Q: The target is an RNA polymerase sigma-70 factor from Chitinophagaceae: MLDVQDDIIVAFRQGDRAAFNTIYLQLRKPIITFCKYMVPLDDAEDITSDVFVRLWKFREQWNTINDVKAFLYVSARNGCLNFLKQQKTRSDKQKEIAGFLERQQEMILQSQIESELISLIKTEVDNLPDTCRTVFTLSYFEGYENAEIAERLSISDKTVRNLKSIALKTIKKNLESKGLQLSGILMLVQMIKRLP

The starting binder is a nanobody, numbered sequentially: EVQLVESGGGLVQTGDSLRLSCAASGSTFNIFGMAWFRQAPGKQRELVARVGMLGSTNYADFAKVRFTISRDTAKQTVYLQMSSLRPEDTAVYYCAVLTEYGYYWGQGTQVTVSS

In silico complex, binder last:
């Protein structure tokens, strides 16, 4: 029995433009958000558009929604890295991101490493204080905007931002002691947020 | 540029097994998917099986029971294990890979299954 996500991929593979539009509307914003951590917004939008054009071009290849997500995130990462390599002048933040992306290449492309990173992320998220955990989950796993989280939890936008900052710093500190970078891990989380 | 080398074809008897392999080489690239197709004389090329970047598989109906696709990402190689071969499986088998530069096709390897 195919689930709803797999049904859409079958139609998409066969050239159904409505299926492509559904995938685009669902995944465009997460991909732009991922790119914005690495490059300016205008460039993030351009990179994202290019990646979705290629997703359509190669539509016959995709078996599952997770294959689609993997392609989108790997291709977006590569676009961001290429952008950063071609800049004449880079900020210290851009230099750090470029170095991180170069180190993450083999981890992103190997499914067994991906499973280990997913487990590490879940462990660190589960160890967060309850409110921090809830805000992190709604933001990064469920894709809610800060205002939506604030409304859902009956707290201010400022409190949502503060809780996200605390959660990210805590997770980042713990994962860096294990040689892992949080931005690469968040990319993998976006790739798997729809896994069973 | 990506180059594909198929191997493992040959002449076999009904009921035999064969393992096809296809190695991708060339410039640095990411492989987003790999597939096997076949083309019998006088027929159109048809999908046999695909394997995705994360290991998902999709098979044509005729292949679901008797054939297994797999990949070795370290070697950038895709395999097709064919079992219980029949004369109607006689065809040229082509591998195909998707990279960030597009689809690439091998030259094909002949599989002939005699009675």
């Amino acid at each position: 029995m195919l689930d709803v996500q797999d049904d859409i991929i079958v139609a998409f593979r066969q050239g159904d433009r409505a299926a492509f539009n559904t995938i685009y509307l669902q995944l465009r914003k997460p991909i732009i958000t991922f790119c914005k951590y690495m490059v300016p917004l205008d460039d993030a939008e351009d990179i994202t558009s290019d990646v979705f054009v290629r997703l359509w071009k190669f539509r016959e290849q995709w078996n599952t929604i997770n294959d689609v997500k993997a392609f989108l995130y790997v291709s977006a990462r590569n676009g961001c890295l290429n952008f950063l390599k071609q800049q004449k002048t880079r900020s210290d933040k851009q230099k750090e991101i470029a170095g991180f992306l170069e180190r993450q290449q083999e981890m992103i492309l190997q499914s067994q490493i991906e499973s280990e990173l997913i487990s590490l992320i879940k462990t660190e998220v589960d160890n967060l204080p309850d409110t921090c955990r809830t805000v992190f989950t709604l933001s990064y796993f469920e894709g809610y905007e800060n205002a939506e989280i604030a409304e859902r939890l009956s707290i201010s936008d400022k409190t949502v931002r503060n809780l996200k900052s605390i959660a990210l710093k805590t997770i980042k500190k713990n994962l860096e002691s294990k040689g892992l970078q949080l931005s690469g891990i968040l990319m993998l989380v976006q790739m798997i947020k729809r896994l069973p | 540029e990506v180059q594909l080398v198929e191997s493992g074809g040959g002449l076999v008897q009904t009921g035999d097994s064969l393992r096809l392999s296809c190695a991708a080489s060339g410039s640095t690239f990411n492989i987003f998917g790999m597939a096997w197709f076949r083309q019998a004389p006088g027929k159109q090329r048809e999908l046999v099986a695909r394997v995705g970047m994360l290991g998902s598989t999709n098979y044509a109906d005729f292949a679901k029971v008797r054939f297994t696709i797999s990949r070795d990402t370290a070697k950038q190689t895709v395999y097709l294990q064919m079992s219980s071969l029949r004369p109607e499986d006689t065809a040229v088998y082509y591998c195909a890979v998707l990279t960030e530069y597009g689809y690439y096709w091998g030259q094909g390897t002949q599989v002939t299954v005699s009675s």

A: Every structure and binding outcome here is computed rather than measured.

Q: The first trial makes Gly52Ala and Leu54Phe in the binder's CDR2. Gly52 grazes target Gln61, Asn63 and Asp67, while Leu54 rests on target Asn66 and Ala70. What happens?

A: The variant is predicted to bind worse, and no reliable pose emerges. Both mutations add bulk and may crowd the loop, but either could be responsible. The starting design remains the template.

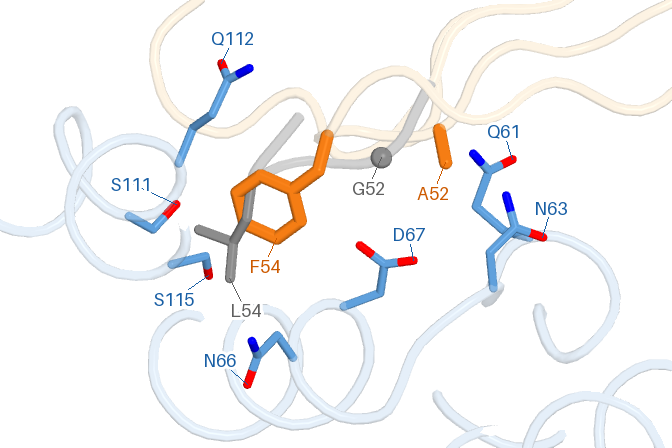
Leu54Phe and Gly52Ala near target Asn63, Asn66 and Asp67, with old side chains gray, new ones orange and target residues blue. Throughout, dashed lines are the polar contacts of just the one model drawn; the description keeps to bonds found in a majority of the models.

Q: What about Leu54Gly alone, removing the side chain that lies against target Asn66 and Ala70?

A: It ranks far lower, without a dependable pose. Glycine offers no packing surface and loosens the backbone, so this position probably needs a side chain.

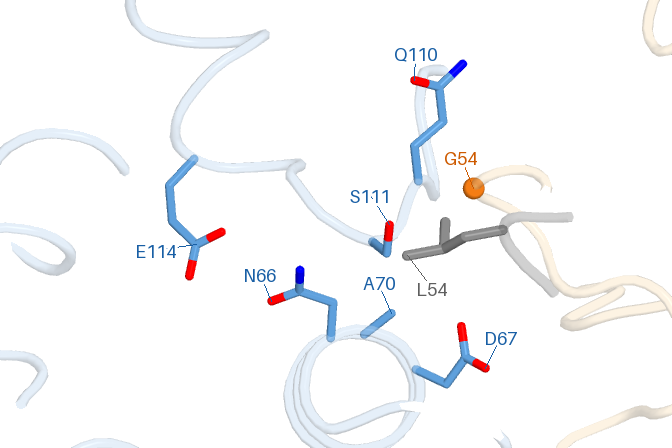
Leu54Gly beside target Asn66, Asp67 and Ala70.

Q: Binder Asn58, in CDR2, only brushes target Arg13 and Asn63. How does Asn58Gly fare?

A: It is predicted to be neutral, so the template stays. Gly58 still brushes Asn63. Binder Arg50 trades a hydrogen bond to target Glu60's backbone for one to Asn63, and settles against the like-charged target Arg13. The Asn58 side chain seems to contribute little.

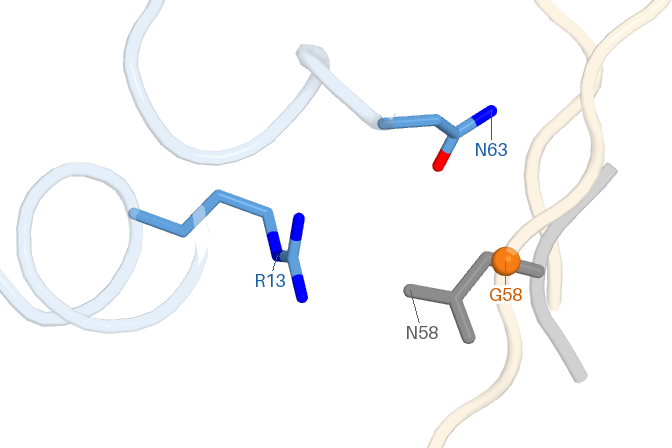
Asn58Gly near target Arg13 and Asn63.

Q: Next come Asn30Asp in CDR1, where the asparagine leans on target Val74, and Leu54Thr, replacing the leucine on target Asn66 and Ala70. And the result?

A: The pair is predicted to bind better and becomes the template. Asp30 keeps Val74 and adds a hydrogen bond to target Asn78. Thr54 sits against Asn66 and target Asp67, hydrogen-bonding to the latter through both side chain and backbone. Binder Glu100 also gains a salt bridge with target Arg54. A small hydroxyl-bearing residue plausibly suits the polar patch at Asp67, though the two mutations cannot be credited separately.

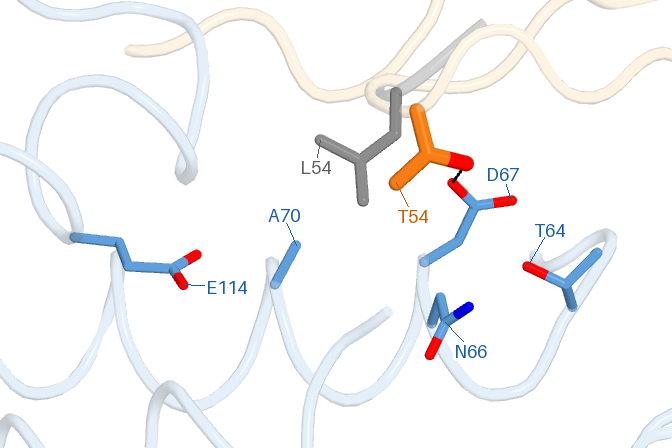
Leu54Thr beside target Asn66, Asp67 and Ala70.

Q: Now take Val51Ile, Thr54Ile and, in CDR3, Tyr103Asn. Val51 skims target Asn63, Thr54 holds target Asn66 and Asp67, and Tyr103 hydrogen-bonds to target Gln61. Where does this rank?

A: Far below the template, with no trustworthy pose. Isoleucine lacks the hydroxyl that bonds to Asp67, which may matter, but the other mutations could share the blame.

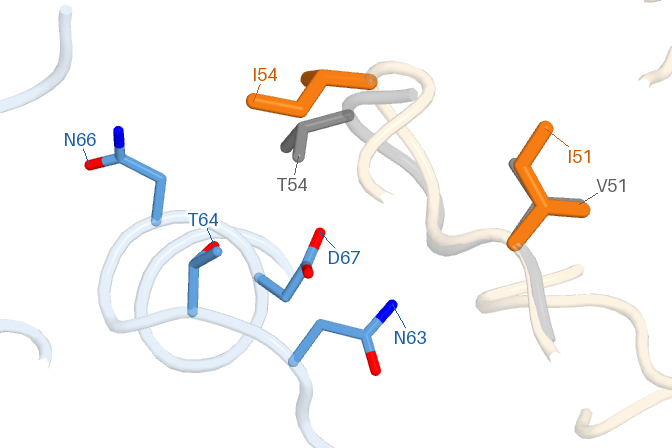
Thr54Ile and Val51Ile, laid onto the earlier design's pose, near target Asn63, Asn66 and Asp67.

Q: Another trial combines Phe32Met, Ser56Asn and Gly102Lys. Phe32, in CDR1, nestles against target Trp62, Phe71 and Val74. Ser56, in CDR2, hydrogen-bonds to target Asn63 and Asp67, and Gly102, in CDR3, grazes target Phe58. What is predicted?

A: Much weaker binding, and the complex cannot be placed with confidence. Losing an aromatic ring from a hydrophobic patch and disturbing the serine's bonds are both plausible causes, though neither is isolated.

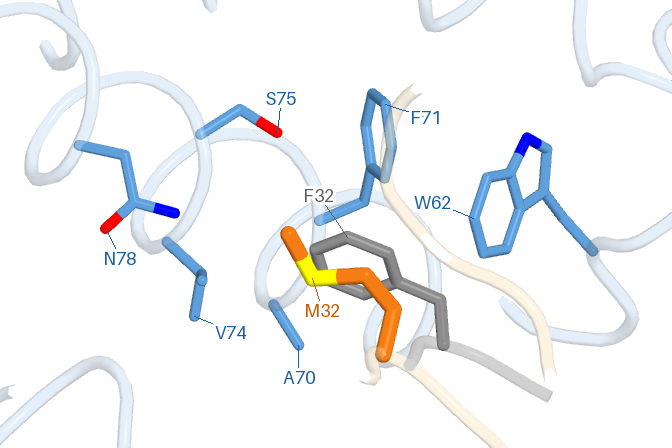
Phe32Met among target Trp62, Phe71 and Val74.

Q: Suppose the same Phe32 and Ser56 change through Phe32Val and Ser56Gly, along with Tyr101His, at a CDR3 residue that just reaches target Phe58?

A: That is greatly inferior by the score. Val32 touches target Phe71 and Val74 but misses Trp62. Gly56 keeps only the backbone bond to target Asn63, and His101 still just reaches Phe58. Binder Asp30 and Thr54 lose packing too, although Met53 gains some on target Ala70. The smaller residues at 32 and 56 probably leave both patches underserved.

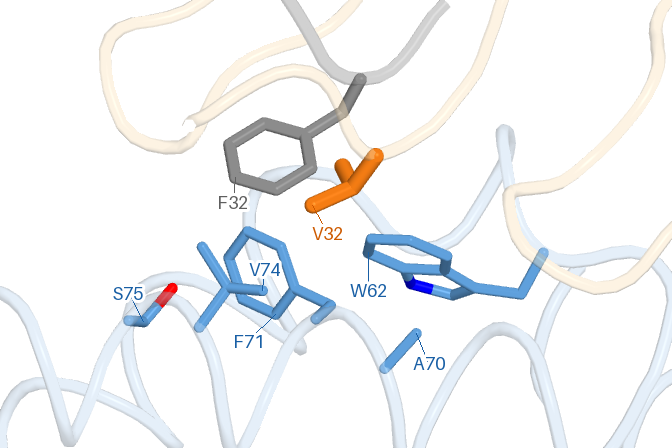
Phe32Val facing target Trp62, Phe71 and Val74.

Q: Binder Gly33, in CDR1, has no lasting contact with the target. What does Gly33Met do?

A: This mutation is predicted to be beneficial and joins the template. Met33 lies against target Gln61, Trp62 and Asn63, and binder Met53 meets target Ala70. The long, flexible side chain seems to fill unused space, outweighing the loss of Thr54's backbone bond to target Asp67 and of Glu100's salt bridge.

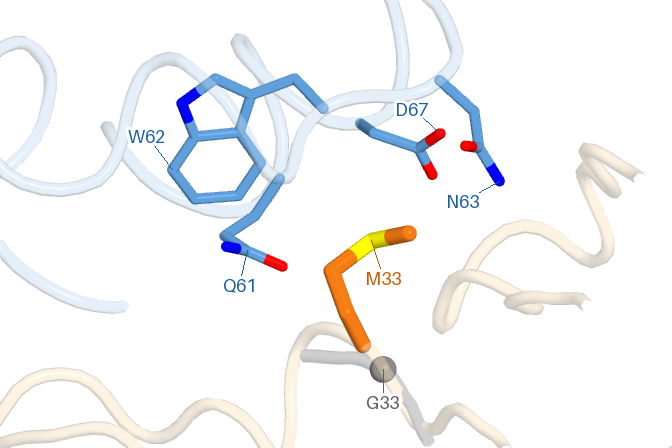
Gly33Met beside target Gln61, Trp62 and Asn63.

Q: Then come Met33Arg and Gly52Glu. Met33 contacts that Gln61 to Asn63 stretch, and Gly52 lies just within reach of target Asn63 and Asp67. How do they compare?

A: They are predicted to bind far worse, with no convincing pose. Arginine may bury a charge where methionine fits, and glutamate may crowd or repel Asp67. Either could account for it.

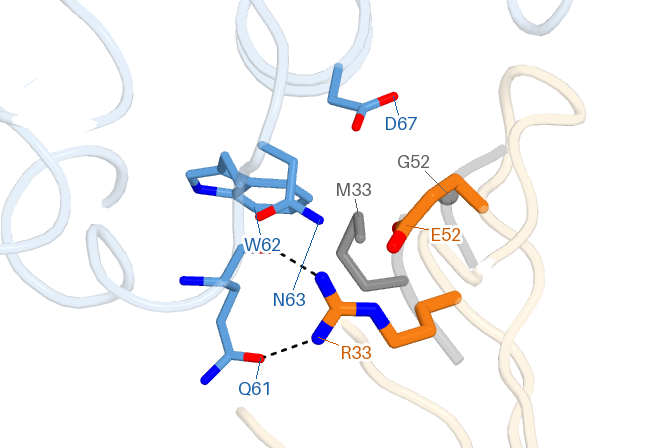
Met33Arg and Gly52Glu near target Gln61, Trp62, Asn63 and Asp67.

Q: What of Thr57Val, Asn58Asp and Gly102Ser? All three binder residues touch only lightly: Thr57 at target Asn63, Asn58 at target Arg13 and Asn63, and Gly102 at target Phe58.

A: The trio ranks higher and is carried forward as the template. The new residues make the same faint contacts. Elsewhere, binder Glu100 regains its salt bridge with target Arg54 and meets target Ser75, while binder Tyr101 settles on Arg54. Binder Arg50 loses its bond to target Glu60 and its packing on Asn63. Asp58 may complement Arg13's charge, but the mutated residues' own contacts do not explain the gain.

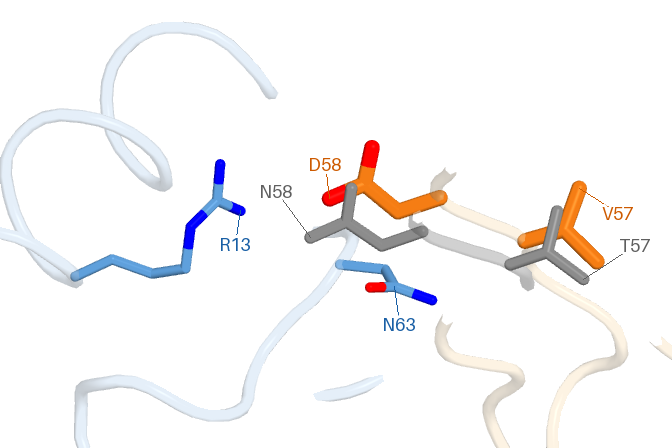
Asn58Asp and Thr57Val near target Arg13 and Asn63.

Q: Back in CDR1, Phe32 now rests on target Phe71 and Val74, and Met33 spans target Gln61, Trp62, Asn63 and Asp67. What follows from Phe32His with Met33Leu?

A: The pair is predicted to be strongly deleterious. His32 keeps both partners, but Leu33 reaches only Gln61, and binder Met53 leaves target Ala70. Branched leucine probably lacks methionine's reach, and polar histidine may suit the hydrophobic patch less well.

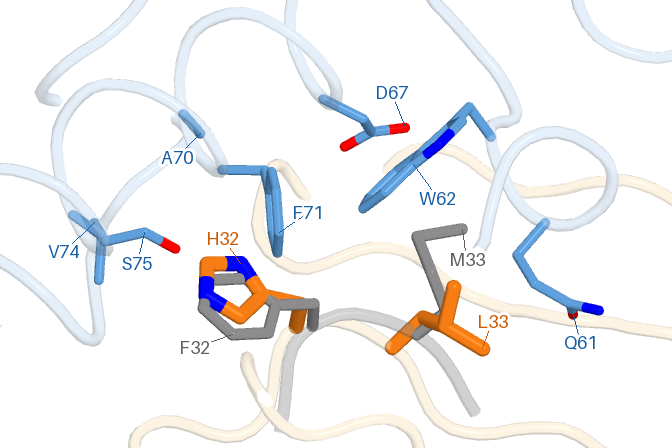
Phe32His and Met33Leu among target Gln61, Trp62, Phe71 and Val74.

Q: Binder Leu98, in CDR3, tucks against target Phe58, Gln61 and Trp62. How about Leu98Phe?

A: It is inferior by the score. Phe98 keeps those partners and adds target Phe71, and binder Phe32 regains Trp62. However, binder Met33 loses target Asp67, and Arg50 and Glu100 lose backbone bonds while forming other hydrogen bonds. The larger ring may shift its neighbours, so extra contact need not mean a better fit.

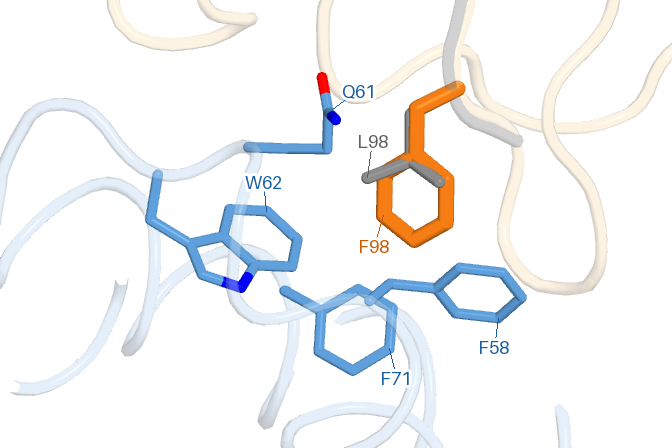
Leu98Phe among target Phe58, Gln61, Trp62 and Phe71.

Q: Consider Ser56His with Tyr103Asn. The serine bonds to target Asn63 and Asp67, and the tyrosine both bonds to and leans on target Gln61. What comes of it?

A: The variant is predicted to bind much more weakly. His56 lies on Asn63 and target Thr64 without the serine's hydrogen bonds, while Asn103 keeps its bond to Gln61 but not the packing. Binder Met33 loses target Trp62, Asn63 and Asp67, suggesting that the bulkier residue at 56 may push this region apart.

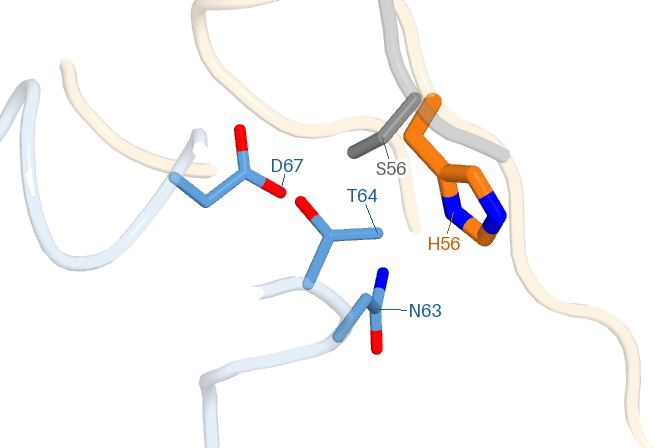
Ser56His beside target Asn63, Thr64 and Asp67.

Q: And Ser56Phe on its own, replacing that same partner of target Asn63 and Asp67?

A: It ranks far lower. Like histidine, phenylalanine lies on Asn63 and target Thr64 with no hydrogen bonds, and binder Met33 comes away from target Gln61, Trp62 and Asn63. This mutation alone is enough for a large drop. Together with the asparagine, glycine and histidine variants, it suggests that the site needs both serine's small size and its hydroxyl.

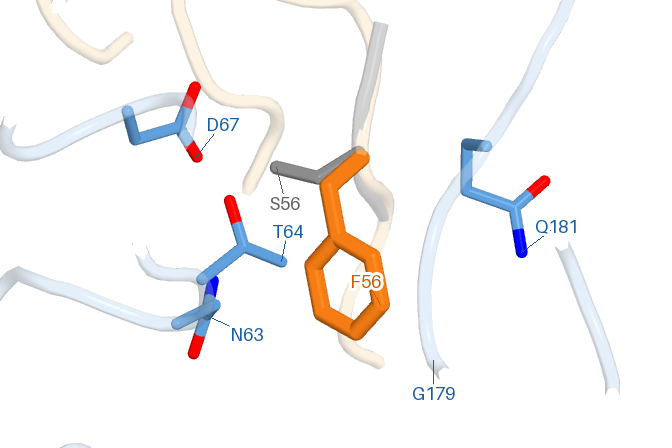
Ser56Phe near target Asn63, Thr64 and Asp67, with the old binder laid onto the new pose.

Q: How do Leu98Val and Tyr103Asp fare, given that Leu98 meets target Phe58, Gln61 and Trp62, and Tyr103 holds Gln61?

A: They are predicted to bind far worse. Val98 no longer reaches Trp62, and Asp103 only skims Phe58 and Gln61, without the hydrogen bond. Binder Glu100 and Tyr101 gain contacts with target Asn78 and Lys57, respectively, but these apparently cannot make up for the two shortened side chains.

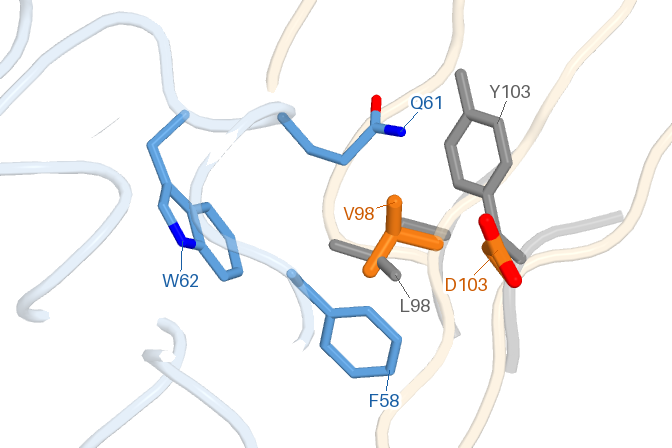
Leu98Val and Tyr103Asp beside target Phe58, Gln61 and Trp62.

Q: Which design is best overall?

A: The template carrying Asn30Asp, Gly33Met, Leu54Thr, Thr57Val, Asn58Asp and Gly102Ser ranks far above the start and has a confidently predicted interface. Its sequence is: EVQLVESGGGLVQTGDSLRLSCAASGSTFDIFMMAWFRQAPGKQRELVARVGMTGSVDYADFAKVRFTISRDTAKQTVYLQMSSLRPEDTAVYYCAVLTEYSYYWGQGTQVTVSS

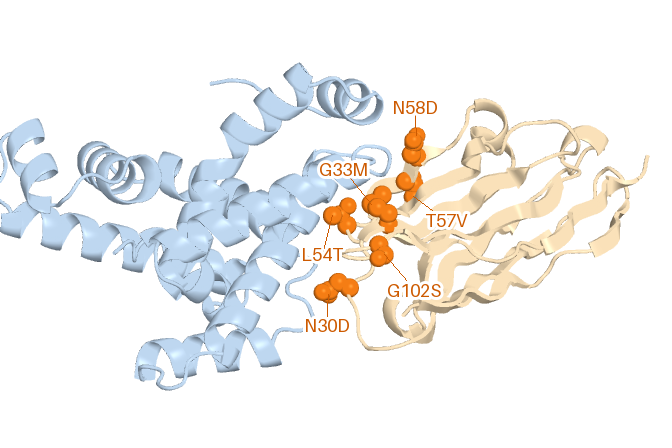
The final complex, with the target pale blue, the binder pale orange and side chains that differ from the start as orange spheres.

Q: What does this target want from a binder?

A: The predictions favor close-fitting nonpolar side chains at three binder positions: phenylalanine at 32 against target Phe71 and Val74, methionine at 33 along target Gln61 to Asn63, and leucine at 98 against target Phe58 and Trp62. Around target Asn63 and Asp67, they favor small hydrogen-bonding residues, namely Ser56 and Thr54. Binder Asp30, Glu100 and Tyr103 add polar links to target Asn78, Arg54 and Gln61, respectively, though none is tested alone.

The clearest things to avoid are glycine at binder position 54, a bulky ring at 56 and phenylalanine at 98. Combined mutations also argue, less firmly, against enlarging Gly52, replacing Phe32, putting arginine or leucine at 33, and shortening Leu98 or Tyr103.